# Side-chain replacements in a minibinder against the Aprataxin and PNK-like factor FHA-like domain

The target is the FHA-like domain of mouse Aprataxin and PNK-like factor.

Target sequence: MPSDFFLQPLDGGPRVPVGPGQTVIGRGPLLGITDKRVSRRHAILEVVDSQLRIKPIHRNPCFYQSSEKSQHSPMETQVWSQLHPGDSFSLLLDKYAFRVFSAESEVE

Starting binder sequence: RYYEIYVTFDEDGAVRLDIQLDDGNYFRLYARIPDSDSSESAEEKIEKKLKKIAKKIMKKLGYKPKDD

The two are predicted to dock like this:
């Protein structure tokens, strides 16, 4: 099943493909996260019409950083935000950050 | 000089408040919600209390909040 998008952990781990439709992310084997500050249902990723967006669904916020800025900002919970290739998001303020890649913008 | 406050809850009832400064430094405060009281109301109550304490300290140190 081909993936339009991948997540690159900024700590140097392997890329994680994001399949079509909705994918619940958080604590668990998909991202290799065991930290109890990250919920098992922390955010939802959605791939529709070759676009990737994220909706935080837990009380603990996710953070967003565009490829053009050095600072990150908290995302509003229960609100979809689009992720463009080159953007990053994190599940905690200081940990579990991922860079977004698309199949068209593959960078190695 | 500016600061931002973030609160993180862990599944075991620990609460972490981060005061992020615009120079990359930070302060971190910890509290705990008892295991027998992990309701959303308890989380909201402790978050408000911790934020109030943090804002008071940062104001005395001469910092402004980055946004409300």
């Amino acid at each position: 099943m081909p993936s339009d998008f991948f997540l690159q952990p900024l700590d140097g781990g392997p890329r994680v493909p994001v399949g079509p439709g909705q994918t619940v992310i958080g604590r668990g084997p998909l991202l290799g996260i065991t930290d109890k500050r990250v919920s098992r249902r922390h955010a939802i990723l959605e791939v529709v019409d070759s676009q990737l967006r994220i909706k935080p669904i837990h009380r603990n916020p996710c953070f967003y950083q565009s490829s053009e800025k050095s600072q990150h900002s908290p995302m509003e919970t229960q609100v979809w935000s689009q992720l463009h290739p080159g953007d990053s998001f994190s599940l905690l303020l200081d940990k579990y950050a991922f860079r977004v890649f698309s199949a068209e913008s593959e960078v190695e | 000089r500016y600061y931002e406050i973030y609160v993180t809850f862990d599944e075991d009832g620990a609460v972490r408040l981060d005061i992020q400064l615009d120079d990359g430094n930070y302060f971190r405060l910890y509290a705990r919600i008892p295991d027998s009281d992990s309701s959303e109301s308890a989380e909201e109550k402790i978050e408000k209390k911790l934020k109030k304490i943090a804002k008071k300290i940062m104001k005395k140190l001469g910092y402004k909040p980055k946004d409300d």

All structures and changes in binding described here are computed predictions, not experimental observations.

## 1. Tyr6 to Leu

Changing Tyr6 to Leu in the binder's first strand is predicted to be damaging. The tyrosine rests against a hydrophobic patch formed by target Phe63, Pro74 and Leu93. With leucine the binder cannot be placed reliably, so its new contacts are unknown. Leucine is also nonpolar, which suggests that hydrophobicity alone is not enough here and that shape matters. The starting design remains the running best.

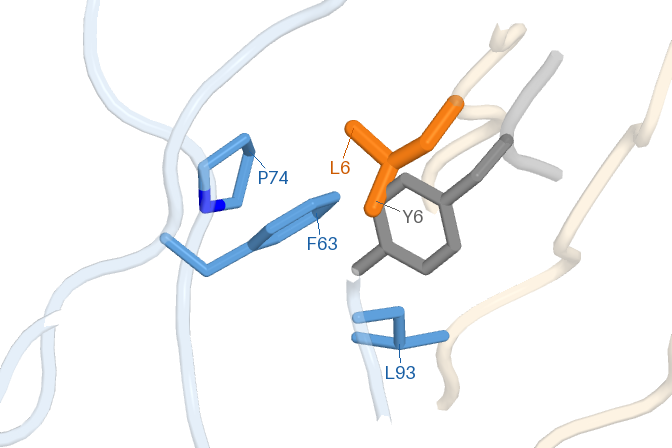
Binder Tyr6 to Leu, with the old side chain in gray, the new one in orange, and target Phe63, Pro74 and Leu93 in blue. Dashes in these pictures mark polar contacts in a single prediction; the text counts only contacts that most of the models share.

## 2. Arg16 to Lys and Glu47 to Gln

Combining Arg16 to Lys in the second strand with Glu47 to Gln in the helix gives a poorer predicted binder. In the running best, Arg16 forms a salt bridge with target Asp94 while lying near the positive target Arg37, and Glu47 pairs with target Arg59. Lysine keeps the first charge and glutamine removes the second. The variant's binding mode is uncertain and neither replacement can be singled out, so both are dropped.

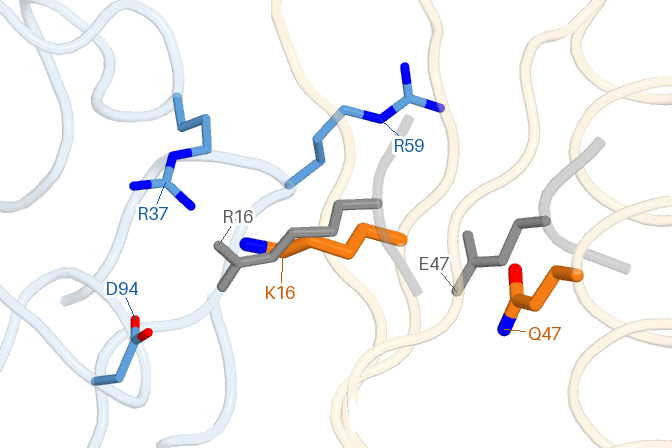
Binder Arg16 to Lys and Glu47 to Gln, with target Arg37, Arg59 and Asp94.

## 3. Thr8 to Val

Thr8 to Val, in the binder's first strand, is predicted to be tolerated. Valine has nearly the shape of threonine and lies against the same target residues, Arg37 and Asn60, so the hydroxyl appears dispensable. A few neighboring contacts shift without a net benefit, and the running best keeps Thr8.

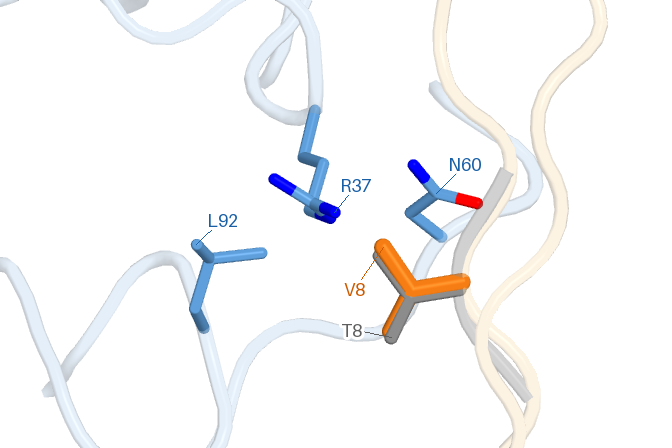
Binder Thr8 to Val beside target Arg37, Asn60 and Leu92.

## 4. Thr8 to Val and Glu43 to Arg

Pairing Thr8 to Val with Glu43 to Arg in the binder is expected to reduce affinity. Glu43, on the helix, lies against target Arg59 and forms a salt bridge with it. The variant has no dependable placement, but because the valine is tolerated alone, the charge reversal is the likelier cause. It would set one arginine against another where there is otherwise an attraction. Neither replacement is kept.

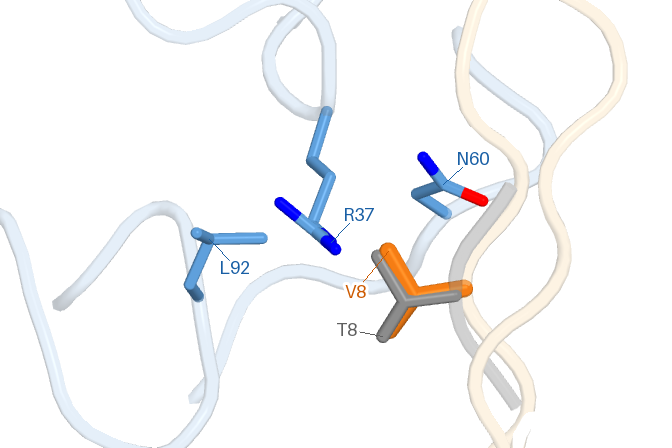
The binder's Thr8 to Val replacement, with target Arg37, Asn60 and Leu92.

## 5. Arg16 to Gln

Changing binder Arg16 to Gln is predicted to be advantageous. The position gives up its salt bridge with target Asp94, but it now forms a hydrogen bond to target Arg37 instead of holding a like charge beside it. A neutral amide can accept a hydrogen bond from arginine without repelling it, which plausibly explains the gain.

Target Asp94 also picks up a hydrogen bond and close contact from binder Tyr26, although binder Arg28 now lies near the positive target Arg37. This variant becomes the running best.

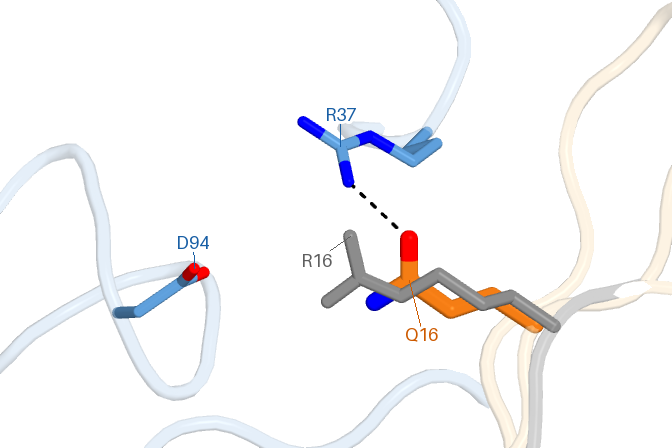
Binder Arg16 to Gln, shown with target Arg37 and Asp94.

## 6. Tyr6 to Ile and Lys52 to Arg

Together, Tyr6 to Ile and Lys52 to Arg make a better predicted binder. Ile6 retains the contact with target Phe63 but loses those with target Pro74 and Leu93. Binder position 52, on the helix, has no lasting contact with the target before or after.

The reduced contact does not explain the gain. Isoleucine is branched at its beta carbon and suits a strand, which may distinguish it from the leucine of variant 1, but the effects of the two replacements cannot be separated. Both join Gln16 in the running best.

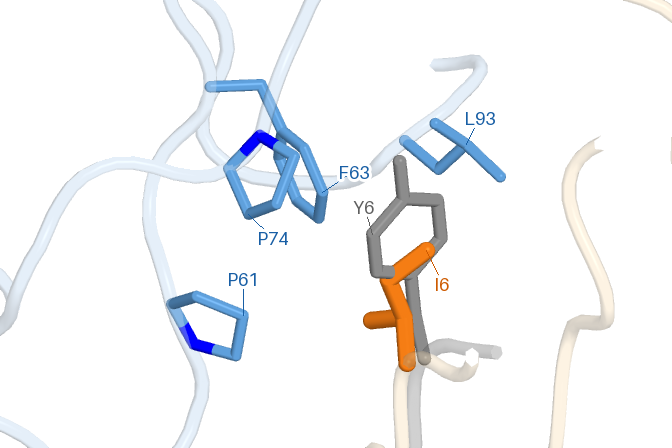
Binder Tyr6 to Ile, with target Pro61, Phe63, Pro74 and Leu93.

## 7. Tyr26 to His

Tyr26 to His, in the binder's third strand, is expected to reduce affinity. The tyrosine lies across target Leu93 and Asp94 and forms a hydrogen bond with the aspartate, whereas histidine maintains no contact with the target. Its smaller ring probably cannot span the same distance. Tyr26 stays.

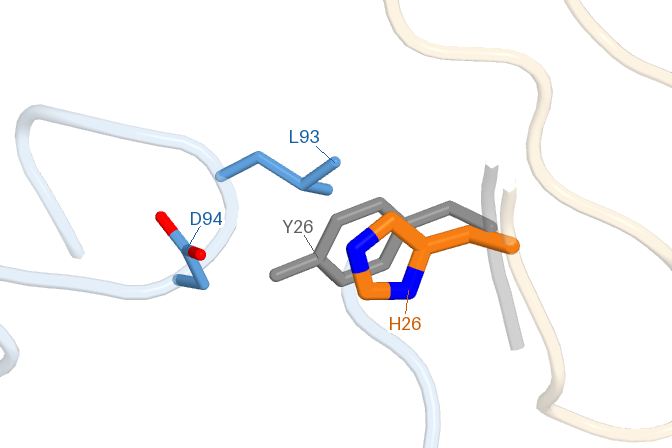
Binder Tyr26 to His near target Leu93 and Asp94.

## 8. Ile6 to Val and Glu11 to Gln

The binder replacements Ile6 to Val and Glu11 to Gln are predicted to be strongly damaging as a pair. Valine still meets target Phe63. In the binder's loop, Gln11 keeps the backbone-to-backbone hydrogen bond with target Lys36, but the salt bridge with target Arg27 becomes an ordinary hydrogen bond. The bridge from binder Glu47 to target Arg59 also disappears.

Losing a negative charge beside this basic surface is a plausible cost, though the smaller side chain at position 6 may contribute. The running best is unchanged.

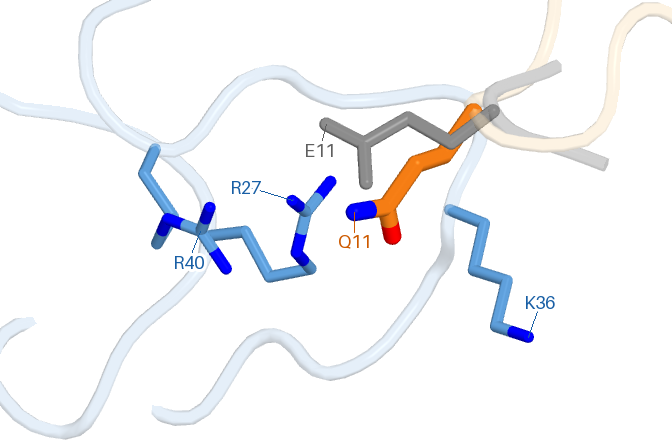
Binder Glu11 to Gln, with target Arg27, Lys36 and Arg40.

## 9. Glu44 to Arg

Predicted affinity is about the same when Glu44 is changed to Arg on the binder's helix. Either side chain only grazes target Arg59, which probably explains why charge matters less here than it seems to at the adjacent binder Glu43. The replacement is not carried forward.

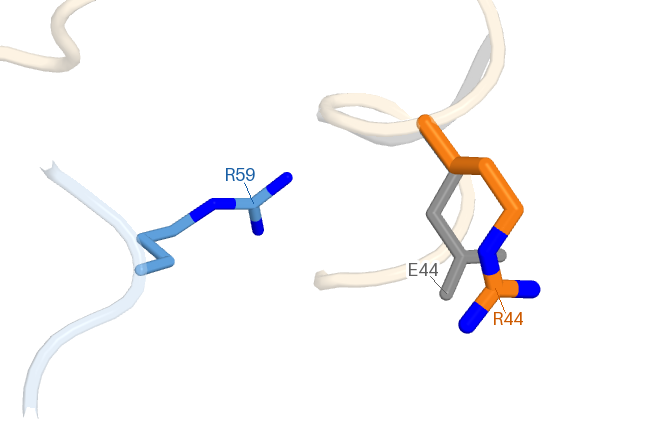
Binder Glu44 to Arg and target Arg59.

## 10. Tyr26 to Phe and Arg28 to Glu

A much poorer predicted binder results from Tyr26 to Phe with Arg28 to Glu, both in the third strand. In the running best, both residues engage target Asp94, the tyrosine through a hydrogen bond and the arginine through a salt bridge. Phenylalanine lacks the hydroxyl, and glutamate would face the aspartate with a like charge.

These losses may outweigh any relief from removing a positive charge near target Arg37. The modelled complex is too uncertain to confirm this, and the effect cannot be assigned to either replacement alone. Both are discarded.

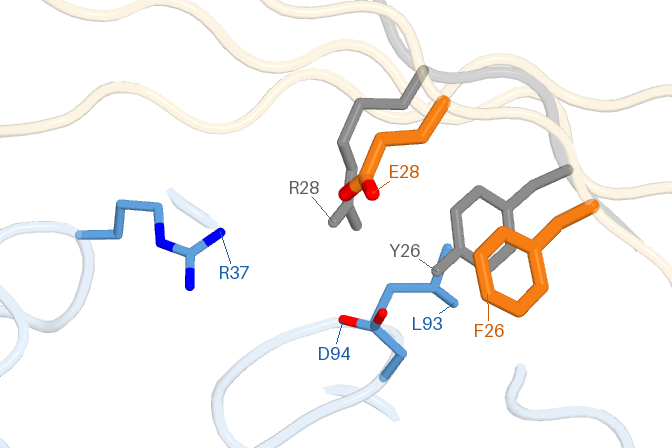
Binder Tyr26 to Phe and Arg28 to Glu, with target Arg37, Leu93 and Asp94.

## 11. Gln16 to Val

Changing binder Gln16 to Val is expected to reduce affinity sharply. Glutamine forms a hydrogen bond with target Arg37, which a short, nonpolar side chain cannot do. No trustworthy arrangement emerges for the variant, but the outcome suggests that being uncharged is not sufficient at this position and that the polar contact matters. The running best keeps Gln16.

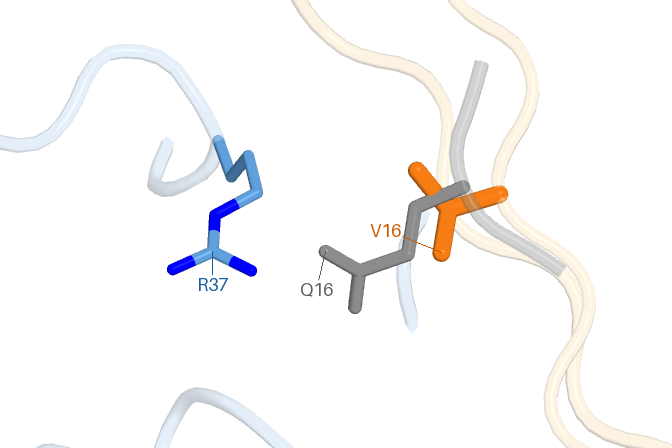
Binder Gln16 to Val beside target Arg37.

## 12. Glu47 to Ala

On the binder's helix, Glu47 to Ala is predicted to be tolerated. The salt bridge with target Arg59 is lost and alanine makes no persistent contact, while binder Ile6 gains contact with target Pro74 and binder Asp10 with target Arg37. This bridge appears dispensable, perhaps because binder Glu43 pairs with the same arginine. With no clear gain, Glu47 is retained.

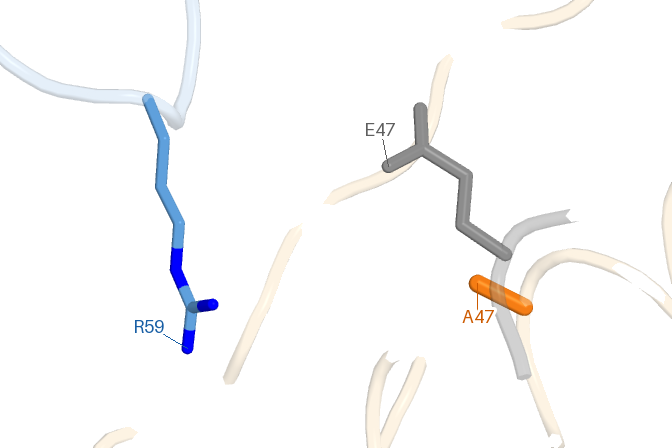
Binder Glu47 to Ala, shown with target Arg59.

## 13. Phe9 to Glu and Gln20 to Leu

Introducing both Phe9 to Glu and Gln20 to Leu into the binder is predicted to be severely damaging. Phe9, in the first strand, rests against target Arg59 and makes a backbone hydrogen bond to target Asn60. Gln20, in the second strand, forms a hydrogen bond with the backbone of target His72.

The variant's position on the target is unresolved. Glutamate might be expected to attract the arginine, but it lacks the ring's broad surface and may support the strand less well. This variant alone cannot show which replacement is responsible, and the pair is rejected.

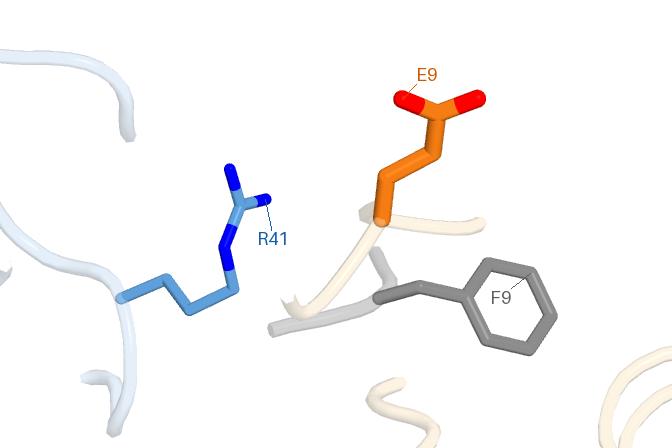
Binder Phe9 to Glu with target Arg41, the old binder superimposed on the new pose.

## 14. Asp10 to Trp

Asp10 to Trp, at the end of the first strand, yields a far poorer predicted binder. The small, acidic aspartate sits against target Lys36. Tryptophan removes the charge and adds considerable bulk, either of which could disturb the fit to this target loop, although there is no reliable complex to inspect. Asp10 stays.

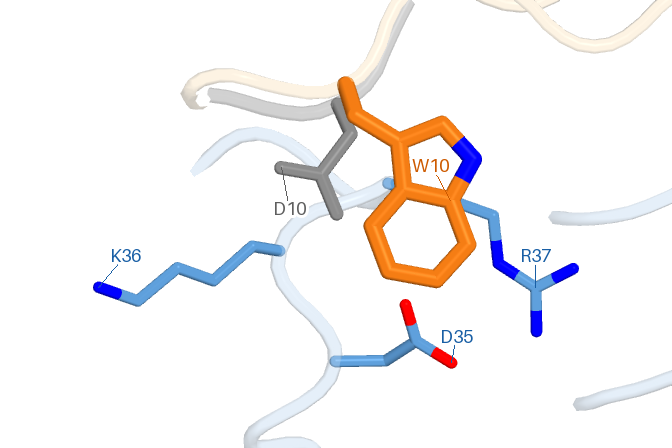
Binder Asp10 to Trp, with target Asp35, Lys36 and Arg37.

## 15. Gln20 to Leu

On its own, binder Gln20 to Leu is expected to enhance affinity. The hydrogen bond to the backbone of target His72 is lost, and leucine only brushes target His72, Pro74 and Leu93. Binder Asp10 also comes near the like charge of target Asp35. These contacts do not readily explain the gain, though a nonpolar residue may suit the edge of the hydrophobic patch.

Leu20 enters the running best. The result also points to Phe9 to Glu as the likely source of the damage in variant 13.

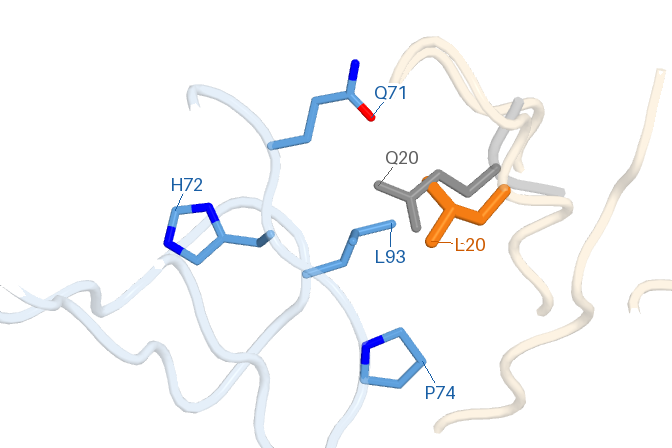
Binder Gln20 to Leu near target Gln71, His72, Pro74 and Leu93.

## 16. Asp18 to Phe

In the binder's second strand, Asp18 to Phe is predicted to be highly damaging. Aspartate touches target Leu93, while phenylalanine reaches both Leu93 and Asp94, and binder Ile6, Gln16 and Leu20 gain contacts too. However, binder Tyr26 loses its hydrogen bond and packing with target Asp94, and binder Glu4 loses contact with target Pro74.

The large ring seems to displace the tyrosine from the aspartate, a loss that the added contacts apparently do not repay. The running best keeps Asp18.

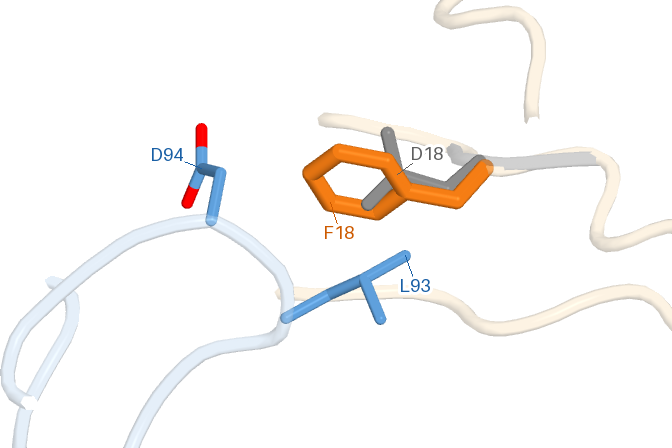
Binder Asp18 to Phe, with target Leu93 and Asp94.

## 17. Asp37 to Lys

Changing Asp37 to Lys in a binder loop is expected to leave affinity essentially unchanged. Neither residue holds a contact with the target, so the charge reversal presumably has little to act on. Binder Glu43 loses its packing against target Arg59 at no evident cost. The replacement is not adopted.

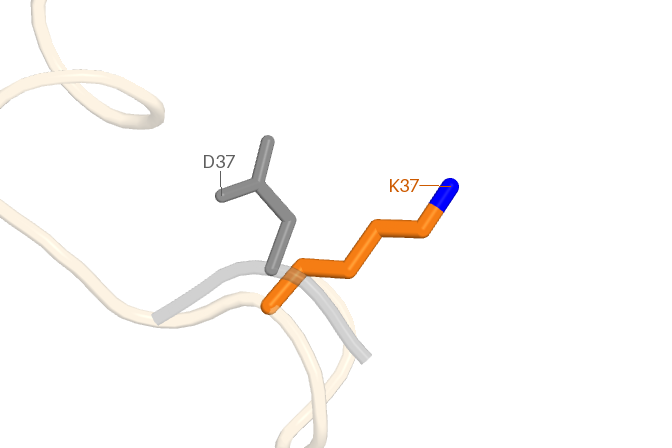
Binder Asp37 to Lys, with no target residue near enough to be drawn.

## 18. Glu4 to Ile

Glu4 to Ile, in the binder's first strand, is predicted to be tolerated. Both side chains lie against target Pro74, suggesting that this contact does not depend on charge. Binder Glu43 again loses its packing against target Arg59. The running best keeps Glu4.

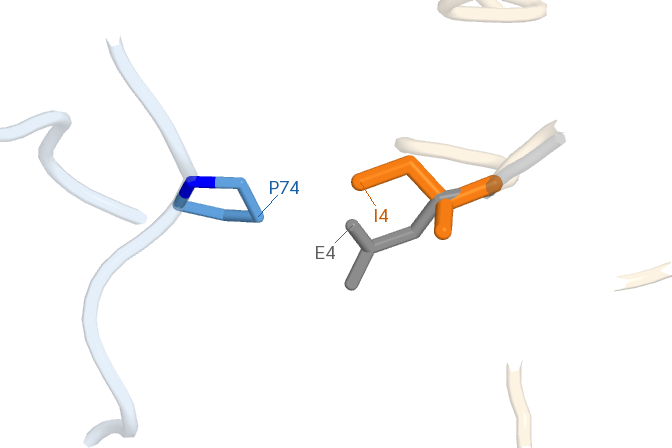
Binder Glu4 to Ile beside target Pro74.

## The final design

The best design overall is variant 15, which carries Tyr6 to Ile, Arg16 to Gln, Gln20 to Leu and Lys52 to Arg. It is a far better predicted binder than the starting design, and its interface is modelled with moderate confidence.

Final binder sequence: RYYEIIVTFDEDGAVQLDILLDDGNYFRLYARIPDSDSSESAEEKIEKKLKRIAKKIMKKLGYKPKDD

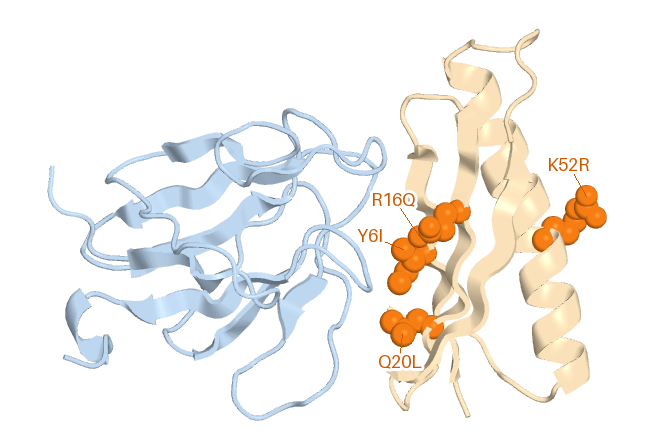
The whole final complex, with the target in pale blue, the binder in pale orange and the side chains that differ from the start as orange spheres.

## What this target wants from a binder

The predictions favor acidic side chains facing the target's basic loops. In the final model, binder Glu11 forms salt bridges with target Arg27 and Arg40, binder Asp12 with target Lys36, and binder Glu43 with target Arg59. The small binder Asp10 fits against target Lys36 and Arg37. Backbone hydrogen bonds link binder Phe9 to target Asn60 and binder Glu11 to target Lys36, and Phe9 appears preferable to an acid even beside target Arg59.

Around target Arg37 and Asp94, the preference is for a neutral hydrogen-bonding residue, glutamine, at binder position 16, with binder Tyr26 and Arg28 engaging the aspartate and a small residue at position 18 leaving them room. Near the target's hydrophobic patch, the favored design has Ile6 against target Pro61 and Phe63, and Leu20 at the margin, although Ile6 is only tested alongside Arg52.

The predictions argue against bulky aromatics at binder positions 10 and 18, leucine at 6, valine or a positive charge at 16, and histidine at 26. Paired replacements suggest, less firmly, avoiding neutralization of Glu11 and charge reversal at Arg28 or Glu43. Binder positions 4, 8, 37, 44 and 47 each accept the single replacement tried with little predicted change.